# Design review: a minibinder for a Nocardiopsis DUF3291 protein

The binder covered a mixed surface on a DUF3291 domain-containing protein from Nocardiopsis: a helical face with hydrophobic and charged side chains, a neighbouring strand and loops, and part of the N-terminal segment. The structures and binding effects described here came from prediction, so they are plausible estimates rather than measurements.

Target sequence: MSTLLRRRSSSDHSRPAQNRFRAERPSRAAGPVLVEYRVITGEPAHLKVLARALRERIEDHMGHLGEVHFRHEEDRIRWVHLWHDATDLRSFVERTHDDLLAYRRESGTFPTVERTLWWSTAGTETTLDEAAGRAVHLREHGPRPHAFTLASPVPA

Starting binder, 67 residues: GPPRYDVTIYVRSPDGTVVERIDLPDIMYVEYDPKKRMVYVIDVDEDVTKVALTDPNLSVEIEVRPR

Here is the predicted structure of the unmutated complex.
């Protein structure tokens, strides 16, 4: 008899006040860039601490090309960032893993993280609506060139 | 390369018999919280899987192997 329960958390929806941030000077690559849409859901006070840490660490991370969108609602962060490739993004994930562990230590649980990736030649033009649609595609179809993950990466 | 692990979770009865085995490749972090009787597994996408050990007579053993 199995007693194991397996659960995955889903994202929450809140419409923030209009407050748009553009990536100030993303480095422009000759070919496509990797677009990352990330949604982090969690307890508001601890999520604020996590968001501050992540934004501080990403400022000078190798291969981070810019921030296209950042929305921080009470229990949810949504952002769109541009990366040179998946290796650079993976290194950032590994570098910031301790910040996720700190959240676990302080709040008693982990936040929910959803990540959707795709290659684009027009990454600076990505809208949050487009990103949300790609996240839905990933959930419905699994990893595809249109939307994939670090665990199942698609080459450029 | 980046640190990655292959993880095996064994769920055992009191006599040591493995009643369930879960093989998880490409894992960044695994933790057993004995107070909550919960295994947390985090993959390379930071997707968190929670595995609850609801039967109090079962135990968990976690094997972590570098990739």
């Amino acid at each position: 008899m199995s007693t194991l329960l397996r659960r995955r958390s889903s994202s929450d929806h809140s419409r923030p006040a209009q407050n748009r941030f553009r990536a100030e000077r993303p480095s422009r690559a000759a070919g496509p860039v990797l677009v990352e849409y990330r949604v982090i859901t969690g307890e508001p006070a601890h999520l604020k601490v996590l968001a501050r840490a992540l934004r501080e660490r990403i400022e000078d991370h190798m291969g981070h090309l810019g921030e296209v969108h950042f929305r921080h609602e009470e229990d949810r962060i949504r952002w769109v960032h541009l990366w040179h490739d998946a290796t650079d993004l993976r290194s950032f994930v590994e570098r910031t893993h301790d910040d996720l562990l700190a959240y676990r230590r302080e709040s008693g649980t982990f936040p929910t993280v959803e990540r959707t990736l795709w290659w684009s030649t027009a990454g600076t033009e990505t809208t949050l609506d487009e990103a949300a649609g790609r996240a839905v595609h990933l959930r419905e179809h699994g990893p595809r060139p249109h939307a994939f993950t670090l665990a199942s990466p698609v080459p450029a | 390369g980046p640190p990655r692990y292959d993880v095996t979770i064994y769920v055992r009865s009191p006599d040591g018999t493995v009643v369930e085995r879960i093989d998880l490749p490409d894992i960044m972090y695994v933790e057993y919280d004995p107070k909550k009787r919960m295994v947390y597994v985090i993959d390379v996408d930071e997707d968190v899987t929670k595995v609850a050990l609801t039967d109090p007579n079962l135990s968990v053993e976690i094997e972590v192997r570098p990739r």

Initially, the binder's Tyr29, Tyr40, Ile42 and Val48 gathered around the target's Phe110, while binder Glu46 formed salt bridges with target Arg38 and Arg115. Each variant was built from the best design so far, the baseline, and compared with it. All changes were in the binder.

## Variant 1: methionine 28 to proline, lysine 50 to glutamate

Predicted affinity decreased sharply, and no reliable complex emerged. Met28 had rested on the target's Val93, while Lys50 had hydrogen-bonded to target Thr109 and, backbone to backbone, to Arg7. One change constrained a loop and the other reversed a charge, but their effects could not be separated.

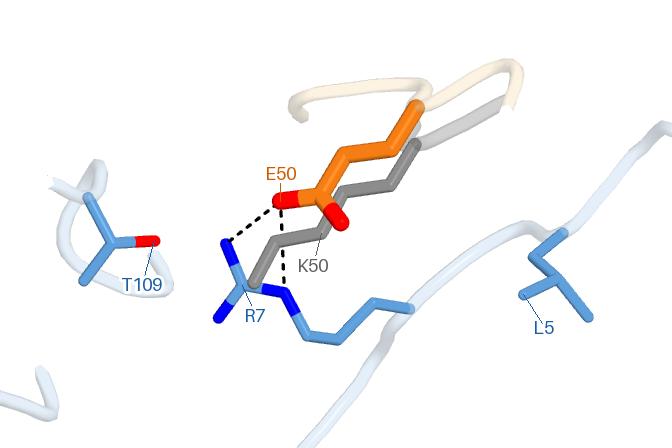
Lysine 50 to glutamate near target Leu5, Arg7 and Thr109, with the old side chain gray, the new one orange and target residues blue. Throughout, dashed lines are the polar contacts of just the one model drawn; a bond that most other predictions lack is treated as absent in the text.

## Variant 2: proline 2 to arginine, glutamate 20 to glutamine, aspartate 23 to glutamate

This variant was superior by the score and became the baseline. Arg2 kept proline's contact with the target's Glu94 and also reached His97 and Asp98, forming a salt bridge with the latter. Position 23 had no stable contact before or after. Binder positions 11, 20 and 22 let go of target Leu4, and binder Asp47 lost target Arg8. The new charge pair may have outweighed those losses, though it was not tested alone.

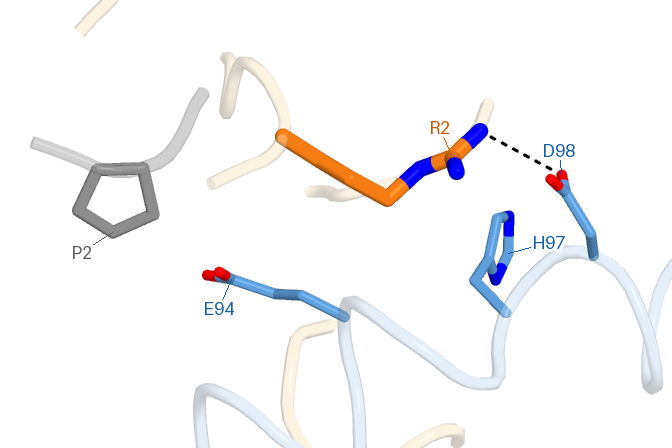
Proline 2 to arginine beside target Glu94, His97 and Asp98.

## Variant 3: arginine 2 to leucine, glutamate 31 to aspartate, lysine 36 to phenylalanine, glutamate 46 to aspartate

The result was far inferior by the score, with no dependable placement. Leu2 could not replace the salt bridge to target Asp98, and Phe36 removed a lysine that had hydrogen-bonded to the target's Gly108 backbone. The aspartates were probably less able to reach the glutamates' target partners: Arg104 for position 31, and Arg38 and Arg115 for position 46.

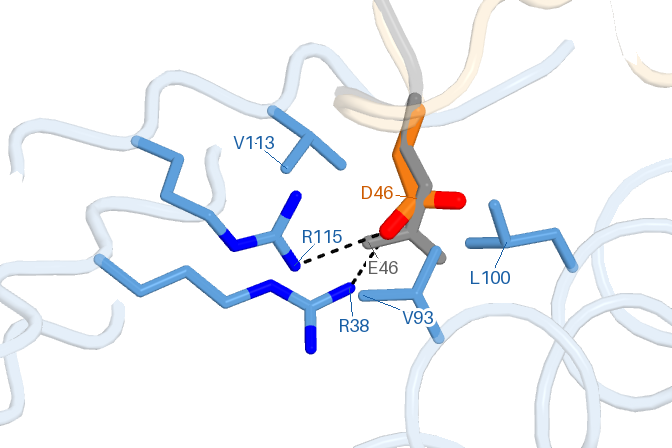
Glutamate 46 to aspartate among target Arg38, Val93, Leu100, Val113 and Arg115.

## Variant 4: methionine 28 to proline, tyrosine 29 to arginine, glutamate 46 to serine, lysine 50 to glutamate

Predicted affinity increased, and all four changes were carried forward. The binder shifted, moving position 28 from the target's Val93 to Glu94 while it stayed on His97. Arg29 gave up tyrosine's contacts with target Leu101 and Phe110 but took over the Asp98 salt bridge from binder Arg2, which disengaged. Binder Glu31 and Ile42 now covered target Leu101.

Ser46 lost glutamate's salt bridges and touched only target Val113. Glu50, replacing a lysine that had merely grazed target Thr109, paired with Arg104 and lay against Phe110. Pro28 and Glu50 had fared badly in variant 1, so their value evidently depended on the surrounding sequence.

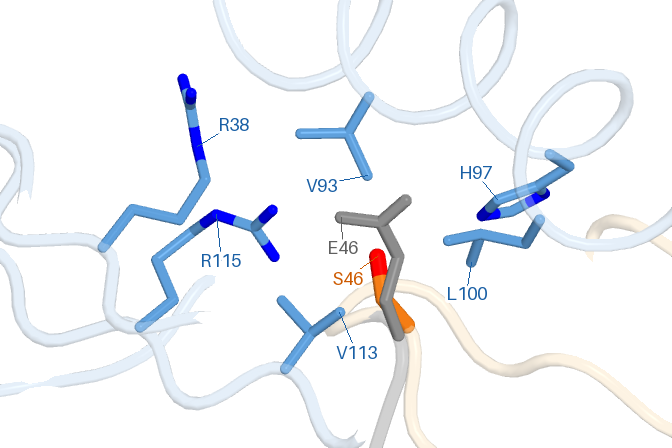
Glutamate 46 to serine among target Arg38, Val93, Leu100, Val113 and Arg115.

## Variant 5: arginine 29 to valine, lysine 36 to tryptophan, aspartate 45 to phenylalanine, valine 48 to methionine

Predicted affinity fell steeply, leaving the binding mode unresolved. Val29 could not pair with target Asp98, and Phe45 displaced an aspartate that had hydrogen-bonded to the target's Leu150 and Ala151 backbone. These losses may have outweighed any relief from removing Lys36 beside the similarly charged target Arg104. Met48 also lengthened a side chain already touching target Phe110.

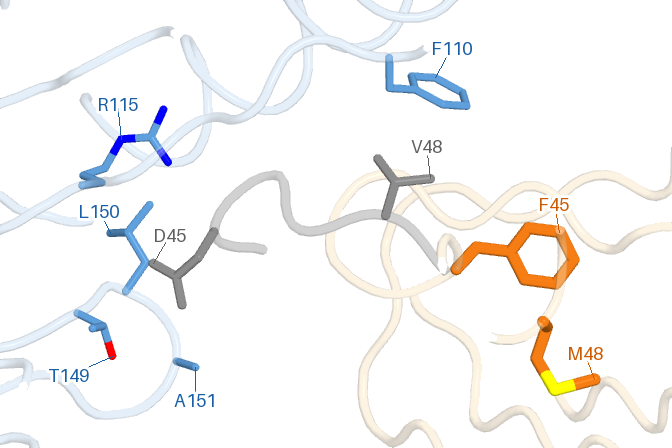
Aspartate 45 to phenylalanine and valine 48 to methionine near target Phe110, Arg115, Leu150 and Ala151.

## Variant 6: tyrosine 40 to leucine, serine 46 to aspartate

This pair was far inferior by the score and yielded no trustworthy complex. Tyr40 had lain against the target's Arg104 and Phe110, partners well suited to an aromatic ring, which leucine lacks. Asp46 added a charge where serine had touched the hydrophobic target Val113. Either could have been responsible.

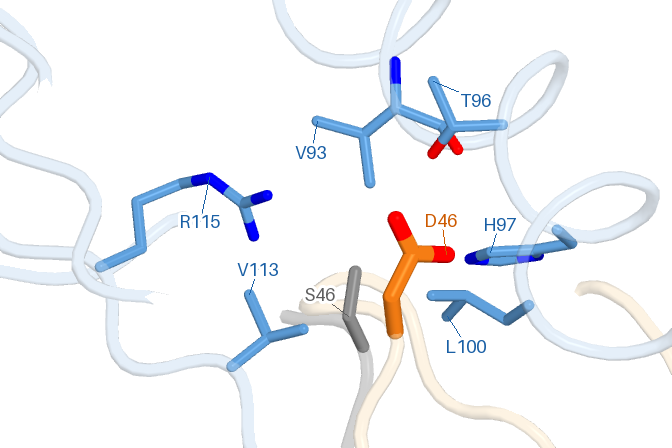
Serine 46 to aspartate near target Val93, His97, Leu100, Val113 and Arg115.

## Variant 7: arginine 4 to glutamate, arginine 29 to lysine

The variant was inferior by the score. Arg4 had paired with target Glu94 while sitting near Arg90, and Glu4 simply exchanged the attractive and repulsive partners. Lys29 kept the target's His97 and Asp98 and added Leu101, while binder Val44 gained target Arg90. The contacts did not explain the decline.

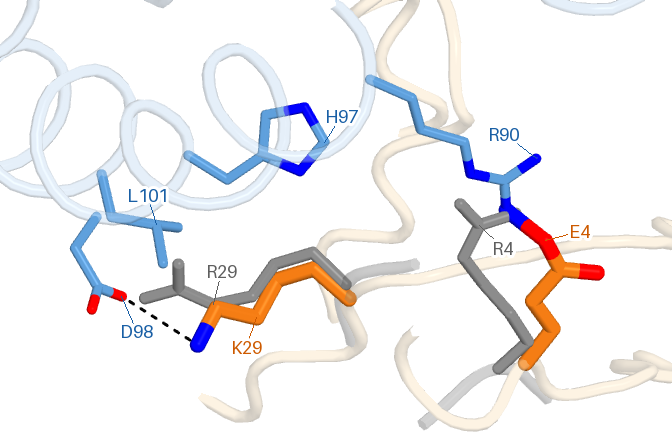
Arginine 29 to lysine and arginine 4 to glutamate near target Arg90, His97, Asp98 and Leu101.

## Variant 8: arginine 29 to glutamine, valine 48 to isoleucine

Predicted affinity decreased. Gln29 offered target Asp98 a hydrogen bond in place of a salt bridge, while Ile48 stayed on target Phe110. The binder moved, and both its Pro28 and position 29 left target His97, although its Ser46 gained a hydrogen bond there. The weaker hold on the helix was a plausible cause.

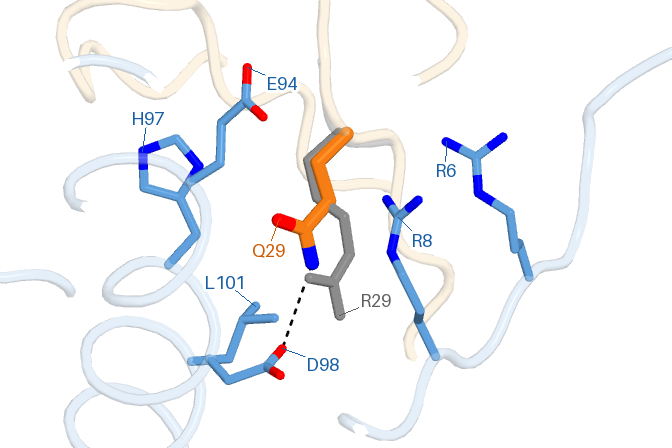
Arginine 29 to glutamine near target Glu94, His97, Asp98 and Leu101.

## Variant 9: isoleucine 42 to proline, valine 44 to threonine, serine 46 to alanine

A large decrease in predicted affinity followed, with no credible docking. Ile42 had covered target His97 and Leu101 from a strand that proline, lacking a backbone NH, could have distorted. Thr44 brought a hydroxyl to a hydrophobic contact with target Leu150 and Ala151, while Ala46 removed one beside target Val113.

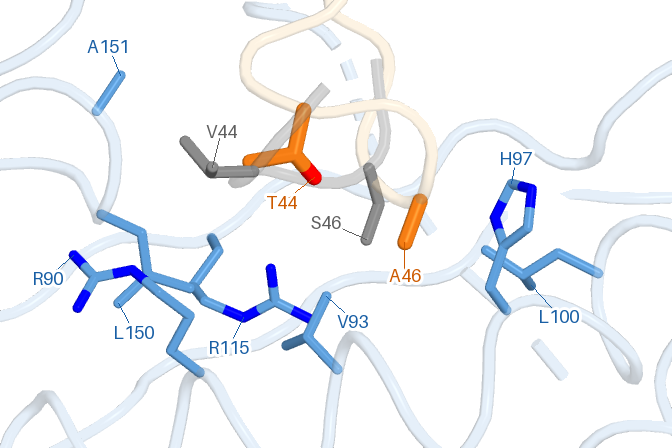
Serine 46 to alanine and valine 44 to threonine near target Val93, Leu100, Leu150 and Ala151.

## Variant 10: arginine 4 to glutamate, valine 44 to aspartate, glutamate 50 to aspartate, valine 64 to glutamate

By the score this variant was far inferior, and its position on the target was uncertain. Glu4 removed the partner of target Glu94, Asp44 put a charge where valine had met target Leu150 and Ala151, and Asp50 shortened the reach toward target Arg104. Val64 had made no stable target contact, so any harm there was probably indirect.

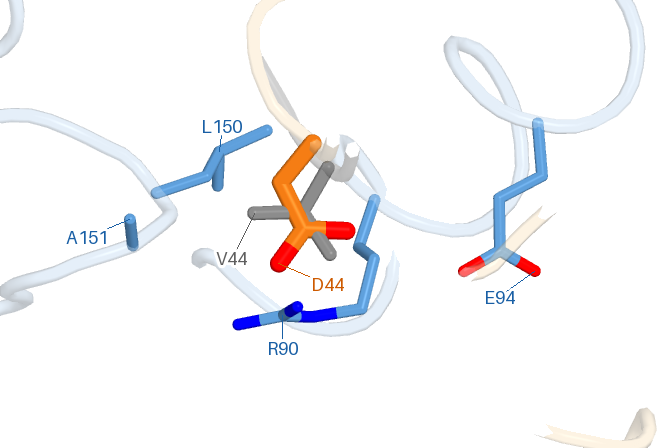
Valine 44 to aspartate near target Arg90, Glu94, Leu150 and Ala151.

## Variant 11: valine 11 to arginine, glutamine 20 to glutamate

Predicted affinity increased, making this the new baseline. Neither strand position touched the target consistently before or after, so the contacts offered no explanation. The opposite charges, including the restored original Glu20, might have benefited the binder's own fold.

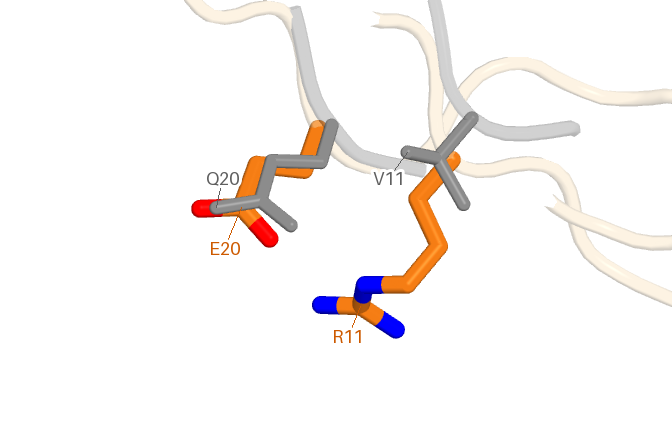
Valine 11 to arginine and glutamine 20 to glutamate, with no target residue close enough to draw.

## Variant 12: glutamate 31 to aspartate, isoleucine 42 to valine, aspartate 47 to glutamate

These changes were far inferior by the score. Asp31 still touched target Leu101, but the shorter Val42 lost it and kept only His97. Glu47 lost a faint contact with target Val113, and binder Glu50 lost its salt bridge to target Arg104. New contacts from binder Arg2 to target Glu94 and binder Arg29 to target Leu101 apparently did not compensate.

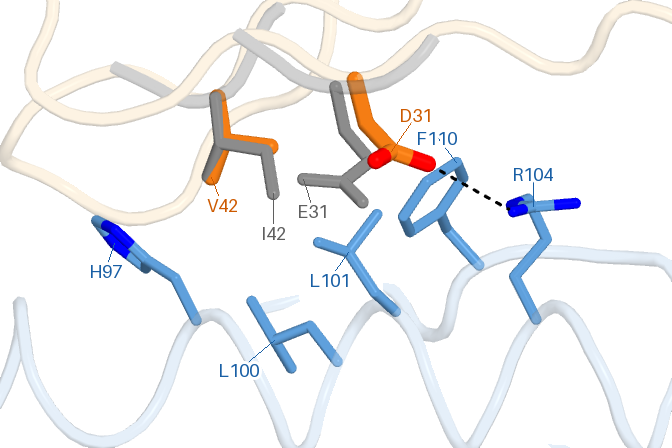
Isoleucine 42 to valine and glutamate 31 to aspartate near target His97, Leu101 and Arg104.

## Variant 13: arginine 29 to isoleucine, serine 46 to glutamine

Predicted affinity went down. Ile29 contacted target His97 and Leu101 but surrendered Asp98 to binder Arg2. Gln46 reached well beyond serine, touching target Leu100 and hydrogen-bonding to Val93, Thr96 and His97. The binder shifted, gaining salt bridges to target Arg90 and Arg104 while its Pro28 left target Glu94 and its Ile42 left target His97. The added contacts may have come at the cost of a better overall fit.

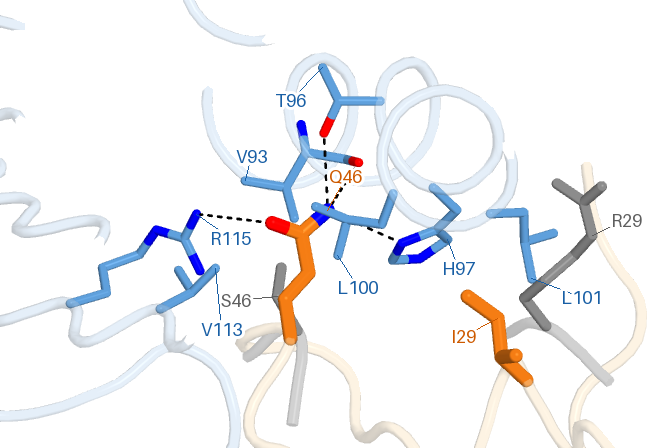
Serine 46 to glutamine and arginine 29 to isoleucine near target Val93, Thr96, His97, Leu100 and Leu101.

## Variant 14: arginine 4 to tyrosine, arginine 29 to leucine, lysine 36 to valine, serine 46 to tyrosine

This combination proved far inferior by the score. Tyr4 reduced the salt bridge with target Glu94 to a hydrogen bond and packing, Leu29 exchanged target Asp98 for Leu101, and Val36 only brushed target Arg104. Tyr46 added contacts with target Val93, Thr96 and Leu100, while binder Ile42 moved from target His97 and Leu101 to Leu100. The lost charge pairs and altered packing probably outweighed the gains.

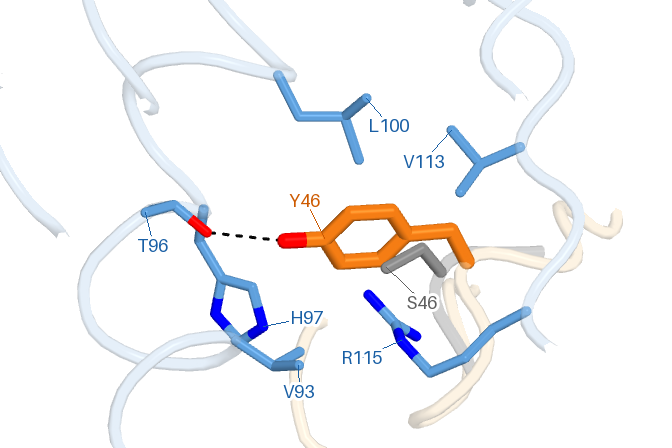
Serine 46 to tyrosine among target Val93, Thr96, Leu100 and Val113.

## Variant 15: serine 46 to aspartate, aspartate 47 to glutamate, threonine 49 to valine

Predicted affinity dropped greatly, and no convincing complex formed. Asp47 had only skimmed target Val113, and Thr49 had no stable contact. Suspicion therefore fell on the charge introduced at position 46 beside target Val113, though Asp46 was never tested alone and Glu47 had also appeared in variant 12.

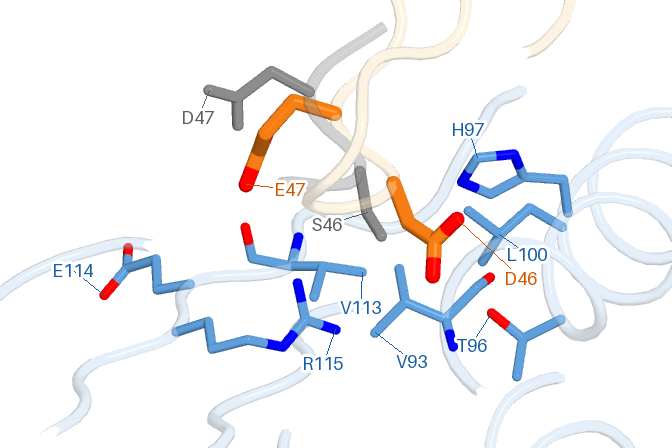
Serine 46 to aspartate and aspartate 47 to glutamate near target Leu100, Val113, Glu114 and Arg115.

## Variant 16: arginine 4 to tyrosine, lysine 36 to arginine, tyrosine 40 to glutamate

The variant was far inferior by the score and could not be placed reliably. Tyr4 forfeited the salt bridge to target Glu94, and Arg36 kept a positive charge near target Arg104. Glu40 might have paired with that arginine, but was probably a poor substitute for the ring covering target Leu101 and Phe110.

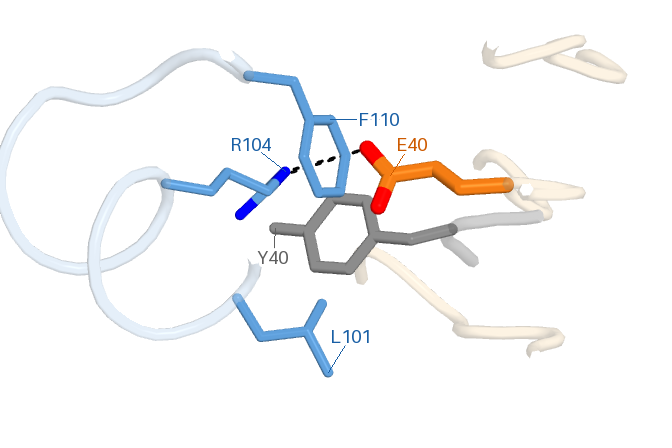
Tyrosine 40 to glutamate beside target Leu101, Arg104 and Phe110.

## What the predictions favored

Variant 11 was the best design overall, combining its changes with those of variants 2 and 4. Its interface was modelled with confidence, and it was far superior to the start by the score.

Final binder: GRPRYDVTIYRRSPDGTVVERIELPDIPRVEYDPKKRMVYVIDVDSDVTEVALTDPNLSVEIEVRPR

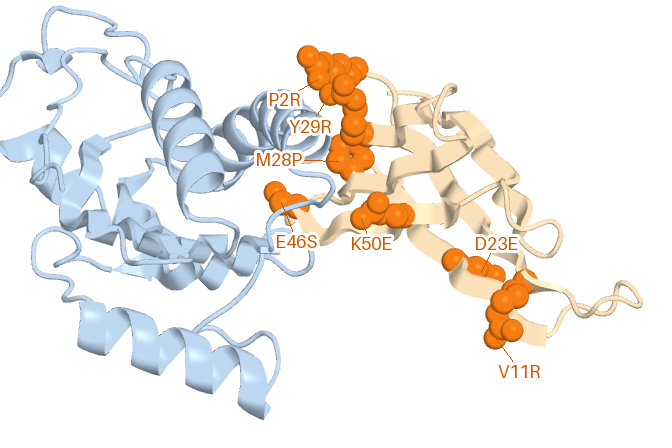
The final complex, with the target pale blue, the binder pale orange and side chains that differ from the start as orange spheres.

The predictions favored a hydrophobic centre: an aromatic binder Tyr40 over target Leu101, Arg104 and Phe110, Ile42 on target His97 and Leu101, and Val48 on target Phe110. Around it, they favored long, complementary charges, with binder Arg4, Arg29 and Glu50 meeting target Glu94, Asp98 and Arg104 respectively. Binder Pro28 rested on the helix, a small Ser46 sat by target Val113, and the hydrophobic Val44 and hydrogen-bonding Asp45 held the target's Leu150 and Ala151.

The combinations to avoid were those that removed the ring at binder position 40, shortened or kinked position 42, made position 44 polar, replaced Arg4 or Arg29, or put aspartate or a bulky residue in place of Ser46. Every variant carried several changes, so these preferences remained inferences, and extra contacts alone did not ensure higher predicted affinity.